# Side-chain changes in a nanobody modelled against a Pseudonocardia MarR family regulator

Target, a DNA-binding MarR family transcriptional regulator from Pseudonocardia: MSDPFFESRPEHMPLGKLVSWVGGAMQSYYRRSVARHGVTGTAIGVLGALAHAEGLSQRELAGRVGVTPATLTPVLDTLEQEGRIGRERDTSDRRIVRLWITDDGRTHLRTVFTEVAATFRAQMPQPPPEHEPIIREYLVAVLAAVSQDSGSGPGRHAAGDEPTGKGAER

Starting nanobody (VHH): QVQLVETGGGLVQPGGSLKLSCAASGSISSSMFPGWYRQAPGKQRELVATMTGGRAYISEDSVKGRFTISRDNAKNTVYLQMNSLKPEDTAVYYCNALSVGFFGEDYWGQGTQVTVSS

Predicted starting complex, target first:
């Protein structure tokens, strides 16, 4: 502690700022957890997108992952070299290269995400059961408030790995 | 919240068949991928079958042609049809639903025992 005048303490933050800071920290935690399995957030995002919708062009995939097509090129090359995706020319328009997740890619995707989920469950603190309903009620209300001004809502943005109250409003 | 319950396990002779069911309570998001895993005694849990984008995929070579995964959306249920069962198929079978993405969720059933023995 070398400069107390620039100290930022979670215990003193307004709750709204604290929620925002926790959100950012959770995103960083997620990226590190995925990286421990030897994949980047972009790479795992590519596999996830192709698992949902095979046969995407590179432009379509870039849009879903939230990056430029140029940013995807080295990621796709690595994934193909690893046997996680395949490429083939579109039968209707041979100027278009379509991308597919392979069987190994599907298995790798599930392995990474089941381990990430298990690690998250093991490491995240759980509130006392009597506090959980109060905490949940507050967080759901915050989510509803900030989502009313946006058509995309924080938990539905595809640009990053941003799950919020998964499955729907809670 | 999603809860998964497996049924259909049991004791069967070699060459027999079983159909496992995984009923989900609550809404399963269309972004979730159902899967079946198995864990034999002393071994790690392994993926057996999954559905991605509505397509079935059998991940274990030893069960290809013998196992089939399917889904009944009206009943919110996923099935694993297991034919020509062998003693090496003996394991606890787990249903799983996986949401891929930022802080993806996975849900697991309690498992159902399948024993293939004469």
């Amino acid at each position: 502690m070398s400069d107390p005048f620039f100290e930022s303490r979670p215990e003193h933050m307004p709750l709204g700022k604290l929620v925002s800071w926790v959100g950012g920290a959770m995103q960083s935690y997620y990226r590190r957890s995925v990286a421990r399995h030897g994949v980047t957030g972009t790479a795992i995002g590519v596999l996830g997108a192709l698992a949902h919708a095979e046969g995407l062009s590179q432009r379509e995939l870039a849009g879903r992952v939230g990056v430029t097509p140029a940013t995807l090129t080295p990621v796709l090359d690595t994934l193909e070299q690893e046997g996680r995706i395949g490429r083939e020319r579109d039968t209707s328009d041979r100027r278009i290269v379509r991308l597919w997740i392979t069987d190994d890619g599907r298995t790798h995707l599930r392995t990474v995400f089941t381990e990430v989920a298990a690690t998250f469950r093991a490491q995240m603190p759980q509130p006392p059961p009597e506090h959980e309903p109060i905490i949940r009620e507050y967080l759901v209300a915050v989510l509803a408030a900030v989502s009313q001004d946006s058509g995309s809502g924080p938990g539905r943005h595809a640009a990053g790995d941003e799950p919020t109250g998964k499955g729907a409003e809670r | 919240q999603v809860q998964l319950v497996e049924t259909g396990g049991g004791l069967v002779q070699p060459g027999g068949s079983l159909k496992l069911s995984c009923a989900a309570s609550g809404s399963i998001s269309s972004s979730m991928f159902p899967g079946w895993y198995r864990q034999a005694p002393g071994k790690q849990r392994e993926l057996v079958a999954t559905m991605t984008g509505g397509r079935a995929y059998i991940s274990e070579d030893s069960v290809k042609g013998r196992f089939t995964i399917s889904r009944d959306n009206a009943k919110n249920t996923v099935y694993l049809q297991m034919n020509s069962l062998k003693p090496e198929d003996t394991a606890v079978y787990y249903c799983n639903a996986l949401s891929v993405g930022f802080f993806g969720e996975d849900y697991w059933g309690q498992g159902t025992q399948v024993t293939v023995s004469s």

The site was mostly helical and centred on target residues D103 to R121. Target R110 received hydrogen bonds from binder Y37, T50 and N96 and from the backbone of F33. On one side, CDR1 and CDR2 met target A51, H52 and E54. On the other, CDR3 covered a largely hydrophobic surface that included target M26, Y30, F113 and F120.

All structures were computed, and every statement about binding is a prediction drawn from those models rather than a measurement. Residues are numbered sequentially along each chain, without an antibody numbering scheme. Each variant was made by changing the best binder so far, called the template.

## 1. Y57T/G104P

Y57T/G104P was predicted to bind far better than the starting design. In CDR3, G104 had only grazed target A117, whereas proline packed against target Y30, F113, V116 and A117. In CDR2, threonine gave up the tyrosine's packing on target D103 and R106. Nearby, the backbones of binder P34 and T52 gained hydrogen bonds to target R110 and R106, respectively, while binder G53 lost its bond to target A51.

Proline plausibly filled a hydrophobic gap and stiffened the loop, although neither change was tested alone. The variant became the template.

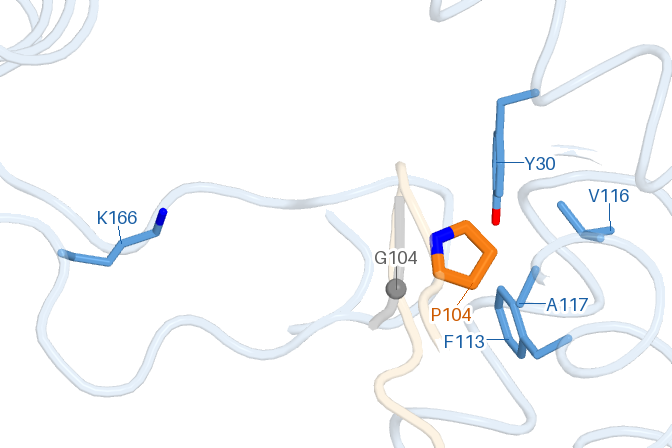
G104P beside target Y30, F113, V116 and A117, with the old residue in gray, the new one in orange and target residues in blue. Here and below, any dashes link polar atoms that lie close in one sampled model; the discussion ignores those that don't recur across predictions.

## 2. L98Q/F103Y

Predicted binding was reduced by L98Q/F103Y, both in CDR3. Q98 kept the leucine's packing against target R110 and F113 and added hydrogen bonds to target T114 and the R110 backbone. Y103 lay against target M26 and F120, as phenylalanine had. The new bonds may not have repaid the cost of burying a polar amide, but the pair did not separate the two effects. The template was kept.

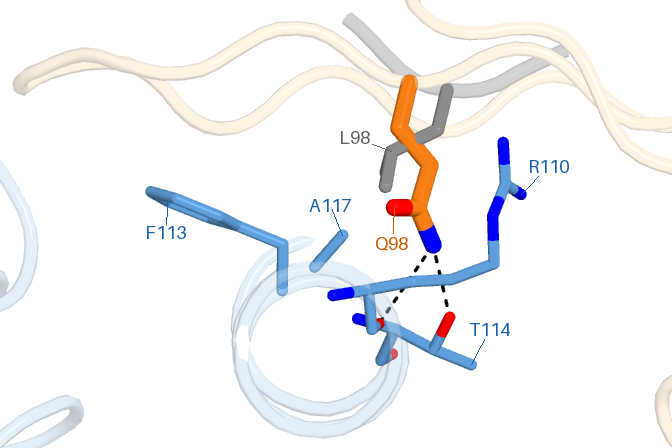
L98Q with target R110, F113, T114 and A117.

## 3. F102L

With F102L, the modelled interaction got weaker. The CDR3 phenylalanine had rested on target Y30 and A158, and leucine kept Y30 while exchanging A158 for Q27. A broad aromatic ring may span the space between the target's helix and its C-terminal loop better than a smaller, branched side chain. F102 was retained.

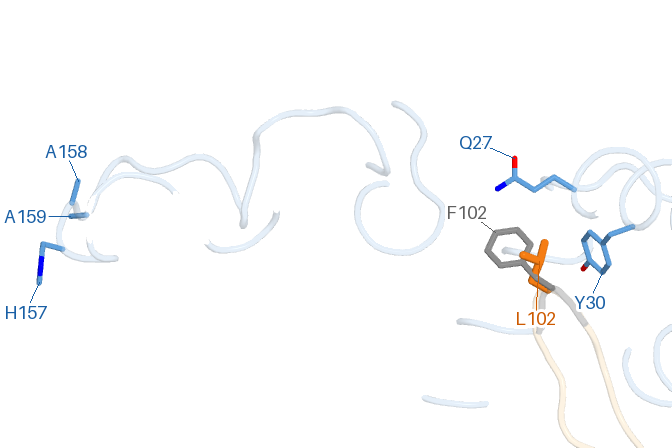
F102L near target Q27, Y30, H157, A158 and A159.

## 4. G101A/F102P

The predicted effect of G101A/F102P was negative. G101 had made only glancing contacts and F102 had packed against target Y30 and A158, but neither replacement touched the target consistently. Binder F103 picked up contact with target Y30, while binder T50 stopped packing on target R110. Loss of the ring at 102 was again a plausible cause, though both changes could also have reshaped CDR3. Neither was carried forward.

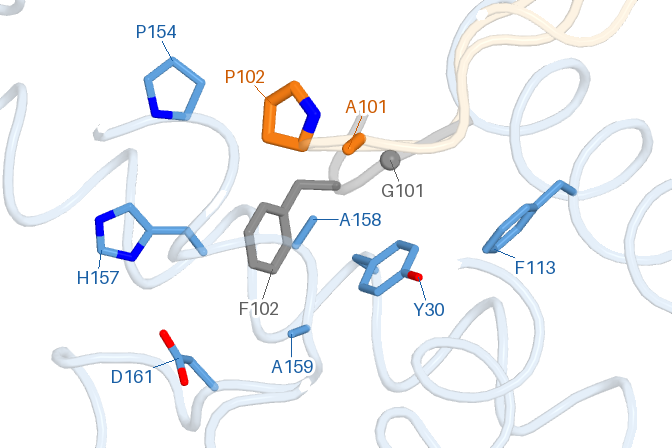
G101A/F102P with target Y30, F113 and loop residues including A158 and A159.

## 5. G53K

G53K improved predicted binding. The CDR2 glycine had only brushed target A51 and R106. With lysine, the backbone-to-backbone hydrogen bond to A51 seen in the starting design returned. Binder T57 also gained a hydrogen bond to target R106 as the T52 backbone lost one, and binder R55 and V100 gained packing on target E54 and L109, respectively.

Because the lysine bonded through its main chain, the benefit may have come from settling the loop more than from adding charge. G53K joined the template.

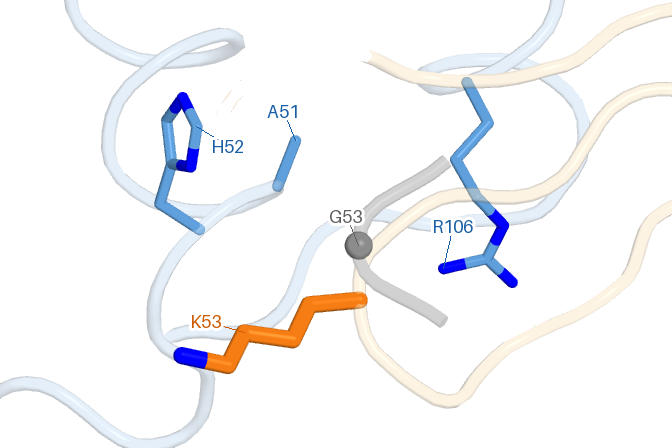
G53K next to target A51, H52 and R106.

## 6. T50V/G101P

T50V/G101P was predicted to bind far worse. Valine resembles threonine in shape but has no hydroxyl, so position 50 in CDR2 still packed against target R110 but no longer hydrogen-bonded to it. In CDR3, P101 packed on target F113, which glycine had scarcely reached. Depriving an enclosed arginine of a polar partner could be costly, as could forcing proline into a glycine position, and their shares remained unresolved. Both changes were dropped.

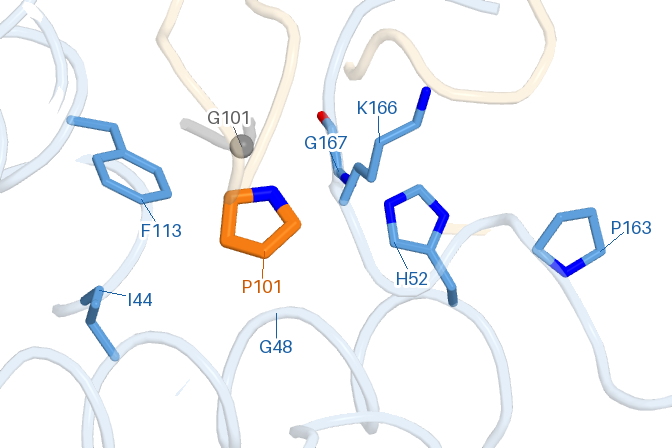
G101P with target residues including I44, G48, H52 and F113.

## 7. V100I

Predicted binding was essentially unchanged by V100I. The longer CDR3 side chain stayed on target F113 and traded target L109 for G48 and H52. The exchange appeared roughly even, suggesting room for either branched hydrophobic residue. The template kept valine.

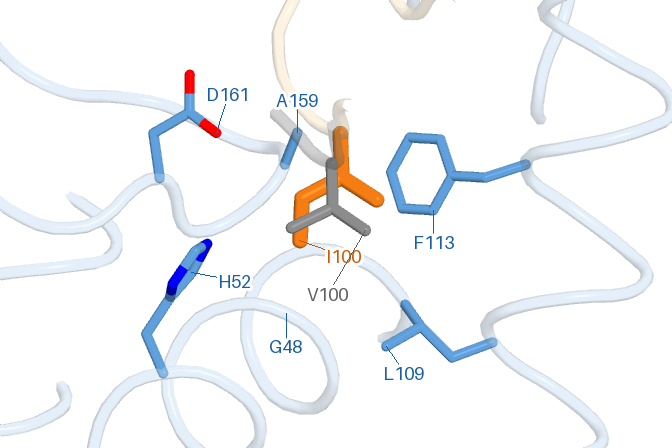
V100I among target G48, H52, L109 and F113.

## 8. F33L/T50R

F33L/T50R had a strongly negative predicted effect. In the template, F33 of CDR1 lay against target A51 and H52, and both its backbone and binder T50 hydrogen-bonded to target R110. The variant could not be placed reliably on the target, so its contacts were unknown. An arginine at 50 might crowd and repel R110, and leucine might cover less surface than the ring. The variant was discarded.

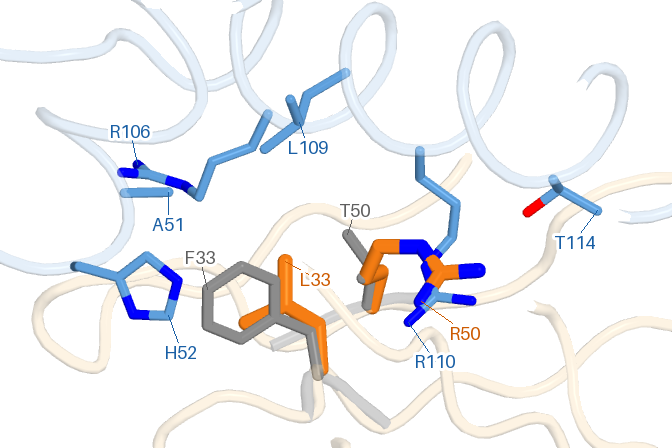
F33L/T50R laid onto the template's pose, with target A51, H52, R106 and R110.

## 9. T57E

The modelled interaction weakened with T57E. This CDR2 threonine had hydrogen-bonded to target D103 and R106. Glutamate still packed against D103 but lost both bonds and brought its negative charge close to that of the aspartate. These costs probably outweighed a hydrogen bond gained between binder Y37 and target R110. T57 stayed.

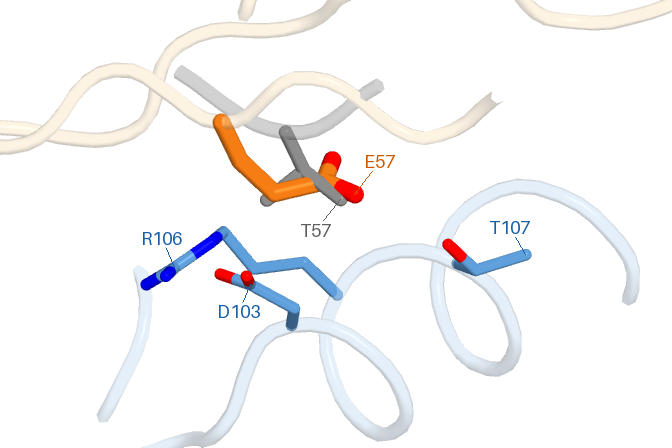
T57E facing target D103, R106 and T107.

## 10. S30P/F33K

Predicted binding was greatly reduced by S30P/F33K in CDR1. S30 had made no lasting contact, whereas F33 had packed on target A51 and H52 and bonded through its backbone to target R110. No dependable pose emerged for the variant. Both variants that replaced F33 thus fared badly, which hinted at a need for its ring, but each carried a second change, and here proline could have distorted the loop. The template was left as it was.

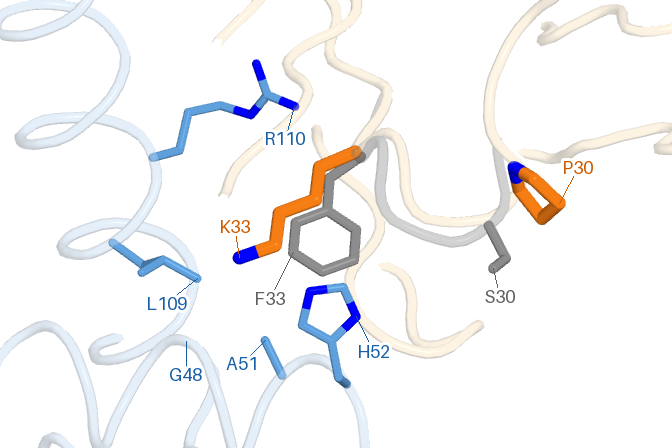
S30P/F33K superimposed on the template's pose, with target A51, H52, L109 and R110.

## 11. N96Q/F103Y

N96Q/F103Y was predicted to bind better. At the base of CDR3, glutamine, one methylene longer than asparagine, kept the hydrogen bond to target R110 and added one to target T114. Y103 preserved the packing on target M26 and F120 and extended it to M124. Binder T50 shifted its packing from target R110 to R106.

Either change could have contributed. F103Y had also been present in variant 2, without the M124 contact, so the different outcomes presumably depended on the accompanying change or the template. Both changes were carried forward.

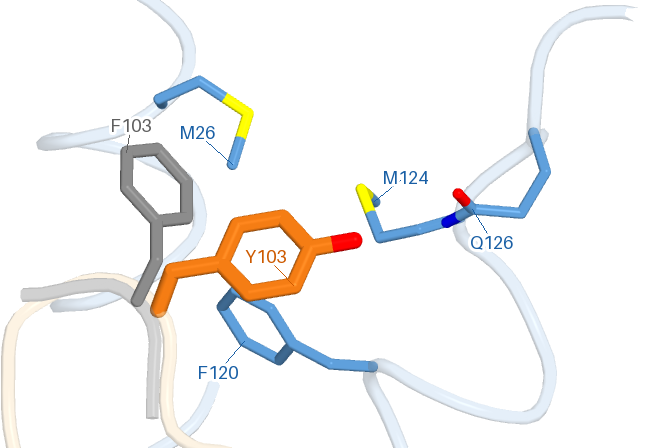
F103Y with target M26, F120, M124 and Q126.

## 12. V100I/D106S

The predicted effect of V100I/D106S was about neutral. I100 again exchanged target L109 for G48 and H52. Further along CDR3, serine lost the aspartate's salt bridge to target R121 and most of its contact with target A117. Since V100I alone had been neutral earlier, the salt bridge seemed to contribute little, as is common for charge pairs that water can reach. Neither change was adopted.

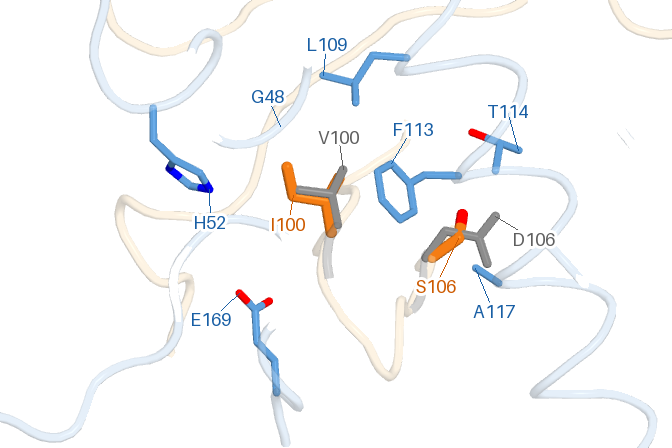
V100I/D106S with target G48, H52, L109, F113 and A117.

## 13. R55S/S59A

R55S/S59A left predicted binding about the same. In CDR2, R55 had packed on target E54 and R106, at the price of placing two positive charges close together. S55 formed a hydrogen bond to R106 instead. Meanwhile, A59 lost the serine's hydrogen bond and packing with target T107. A gain may have offset a loss, or both positions may have mattered little. The template was retained.

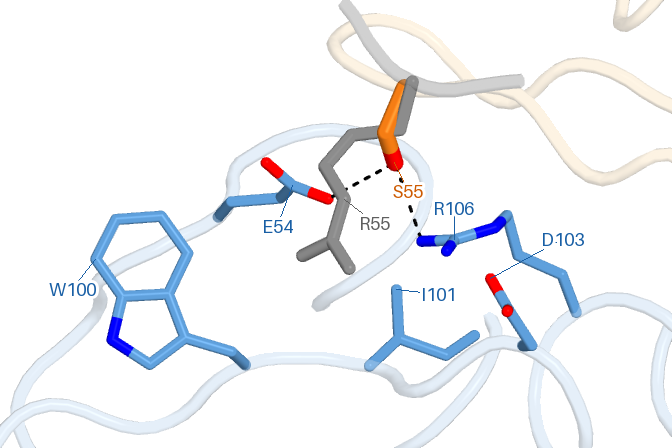
R55S near target E54, W100, D103 and R106.

## 14. Q96L

With Q96L, the modelled interaction became much weaker. Leucine could form neither of the glutamine's hydrogen bonds to target R110 and T114, and hardly touched those residues. Binder T50, S59 and V100 also lost packing on target R106, T107 and L109, respectively. This single change suggested that a polar group at 96 both satisfied the target's central residues and helped seat the wider interface. Q96 was kept.

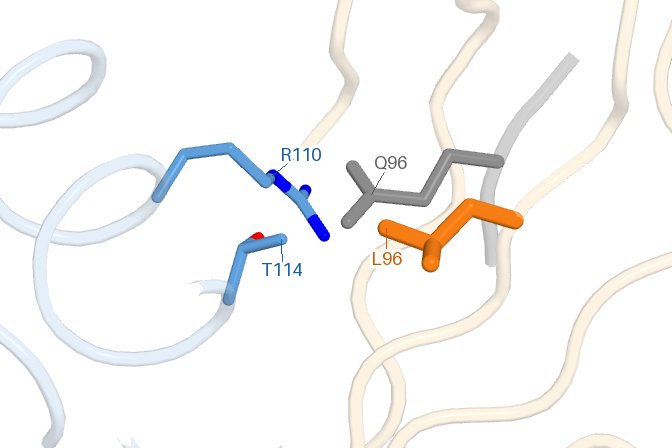
Q96L opposite target R110 and T114.

## 15. Q96N/Y103G

Q96N/Y103G was predicted to bind far worse. Asparagine held on to target R110 but lost the hydrogen bond to T114. Glycine gave up the tyrosine's packing on target M26, F120 and M124, leaving only faint contact with Y30 and F120. The previous template, with N96 and F103, had trailed by a smaller margin, so removing the ring probably accounted for the additional loss. Neither change was kept.

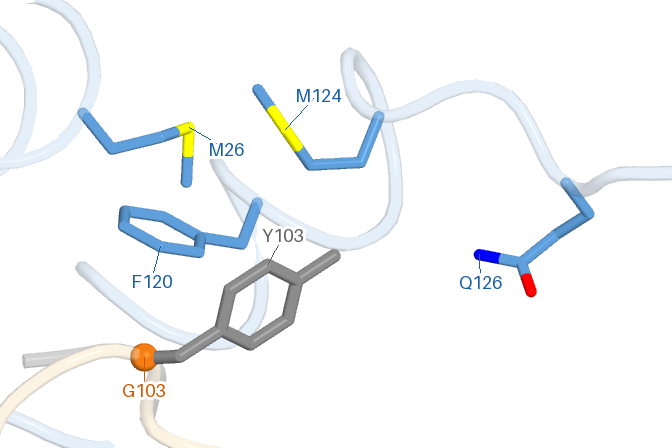
Y103G beside target M26, F120, M124 and Q126.

## 16. Y103D

Y103D reduced predicted binding. The binder's new aspartate still packed against target F120 but no longer reached M26 or M124. A short, charged side chain was probably a poor match for this patch of methionines and phenylalanine. New packing of binder T50 on target R110 and binder P104 on target Y30 did not compensate, and tyrosine remained.

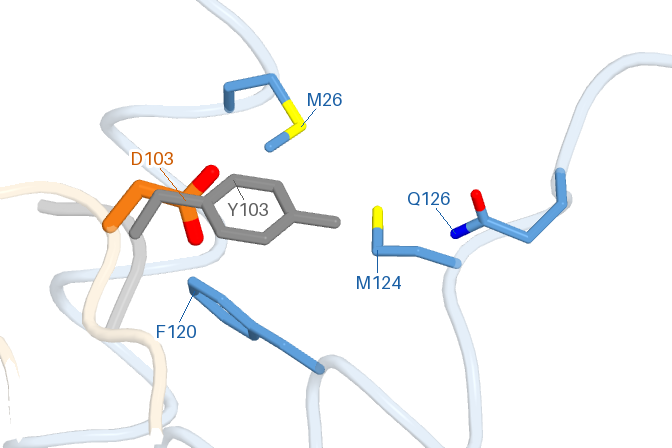
Y103D shown with target M26, F120, M124 and Q126.

## 17. L98Y/F102L

The predicted effect of L98Y/F102L was strongly negative. Y98 kept contact with target R110 and F113 and added L109, while L102 stayed on target Y30 and exchanged A158 and A159 for H157. In the binder's framework, Y37 lost its hydrogen bond to target T114 and L47 its packing on target T107.

F102L alone had been unfavorable on an earlier template. The larger loss here suggested that the bulky tyrosine also disturbed its neighbors, although L98Y was not tested separately. The variant was not adopted.

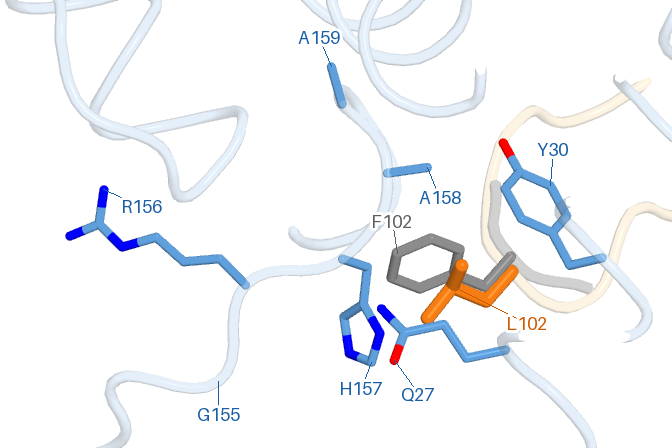
F102L with target Q27, Y30 and the loop from G155 to A159.

## Final design and the target's preferences

The best design was variant 11, which carried G53K/Y57T/N96Q/F103Y/G104P. Its interface was modelled with confidence, and it was predicted to bind far better than the starting nanobody.

Final sequence: QVQLVETGGGLVQPGGSLKLSCAASGSISSSMFPGWYRQAPGKQRELVATMTKGRATISEDSVKGRFTISRDNAKNTVYLQMNSLKPEDTAVYYCQALSVGFYPEDYWGQGTQVTVSS

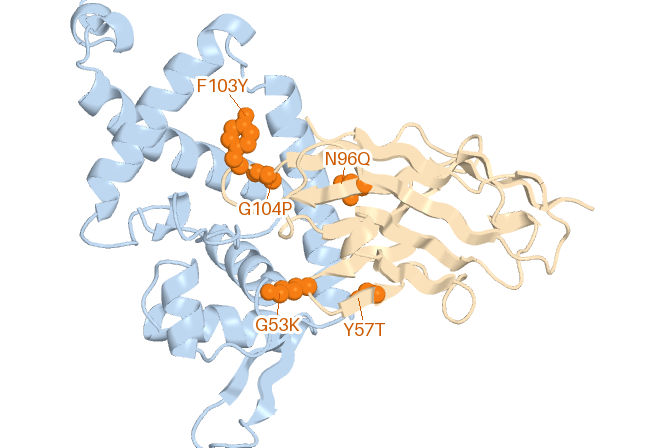
The final complex, with the target in pale blue, the binder in pale orange and the side chains that differ from the start as orange spheres.

The predictions favor a binder that surrounds target R110 with uncharged hydrogen-bond partners. Glutamine at binder position 96, which also reached target T114, had the clearest support, with threonine at 50 and the CDR1 and CDR2 backbones supplying further bonds. At the CDR2 edge, they favor lysine over glycine at 53, and a small hydroxyl side chain over an acidic one at 57, next to target D103.

Beside this polar centre, the predictions favor hydrophobic coverage by CDR3: phenylalanine at 102 against target Y30, and an aromatic ring at 103 against target M26, F120 and M124. Paired changes also point, less firmly, to proline at 104 and leucine at 98 on the target helix around F113, and to phenylalanine at 33 on target A51 and H52. Binder positions 55, 59, 100 and 106 tolerated the replacements tried.

The predictions argue against removing the polar partners of target R110 or placing positive charge beside it, bringing negative charge near target D103, and replacing the binder's aromatic rings at the interface with smaller or charged side chains.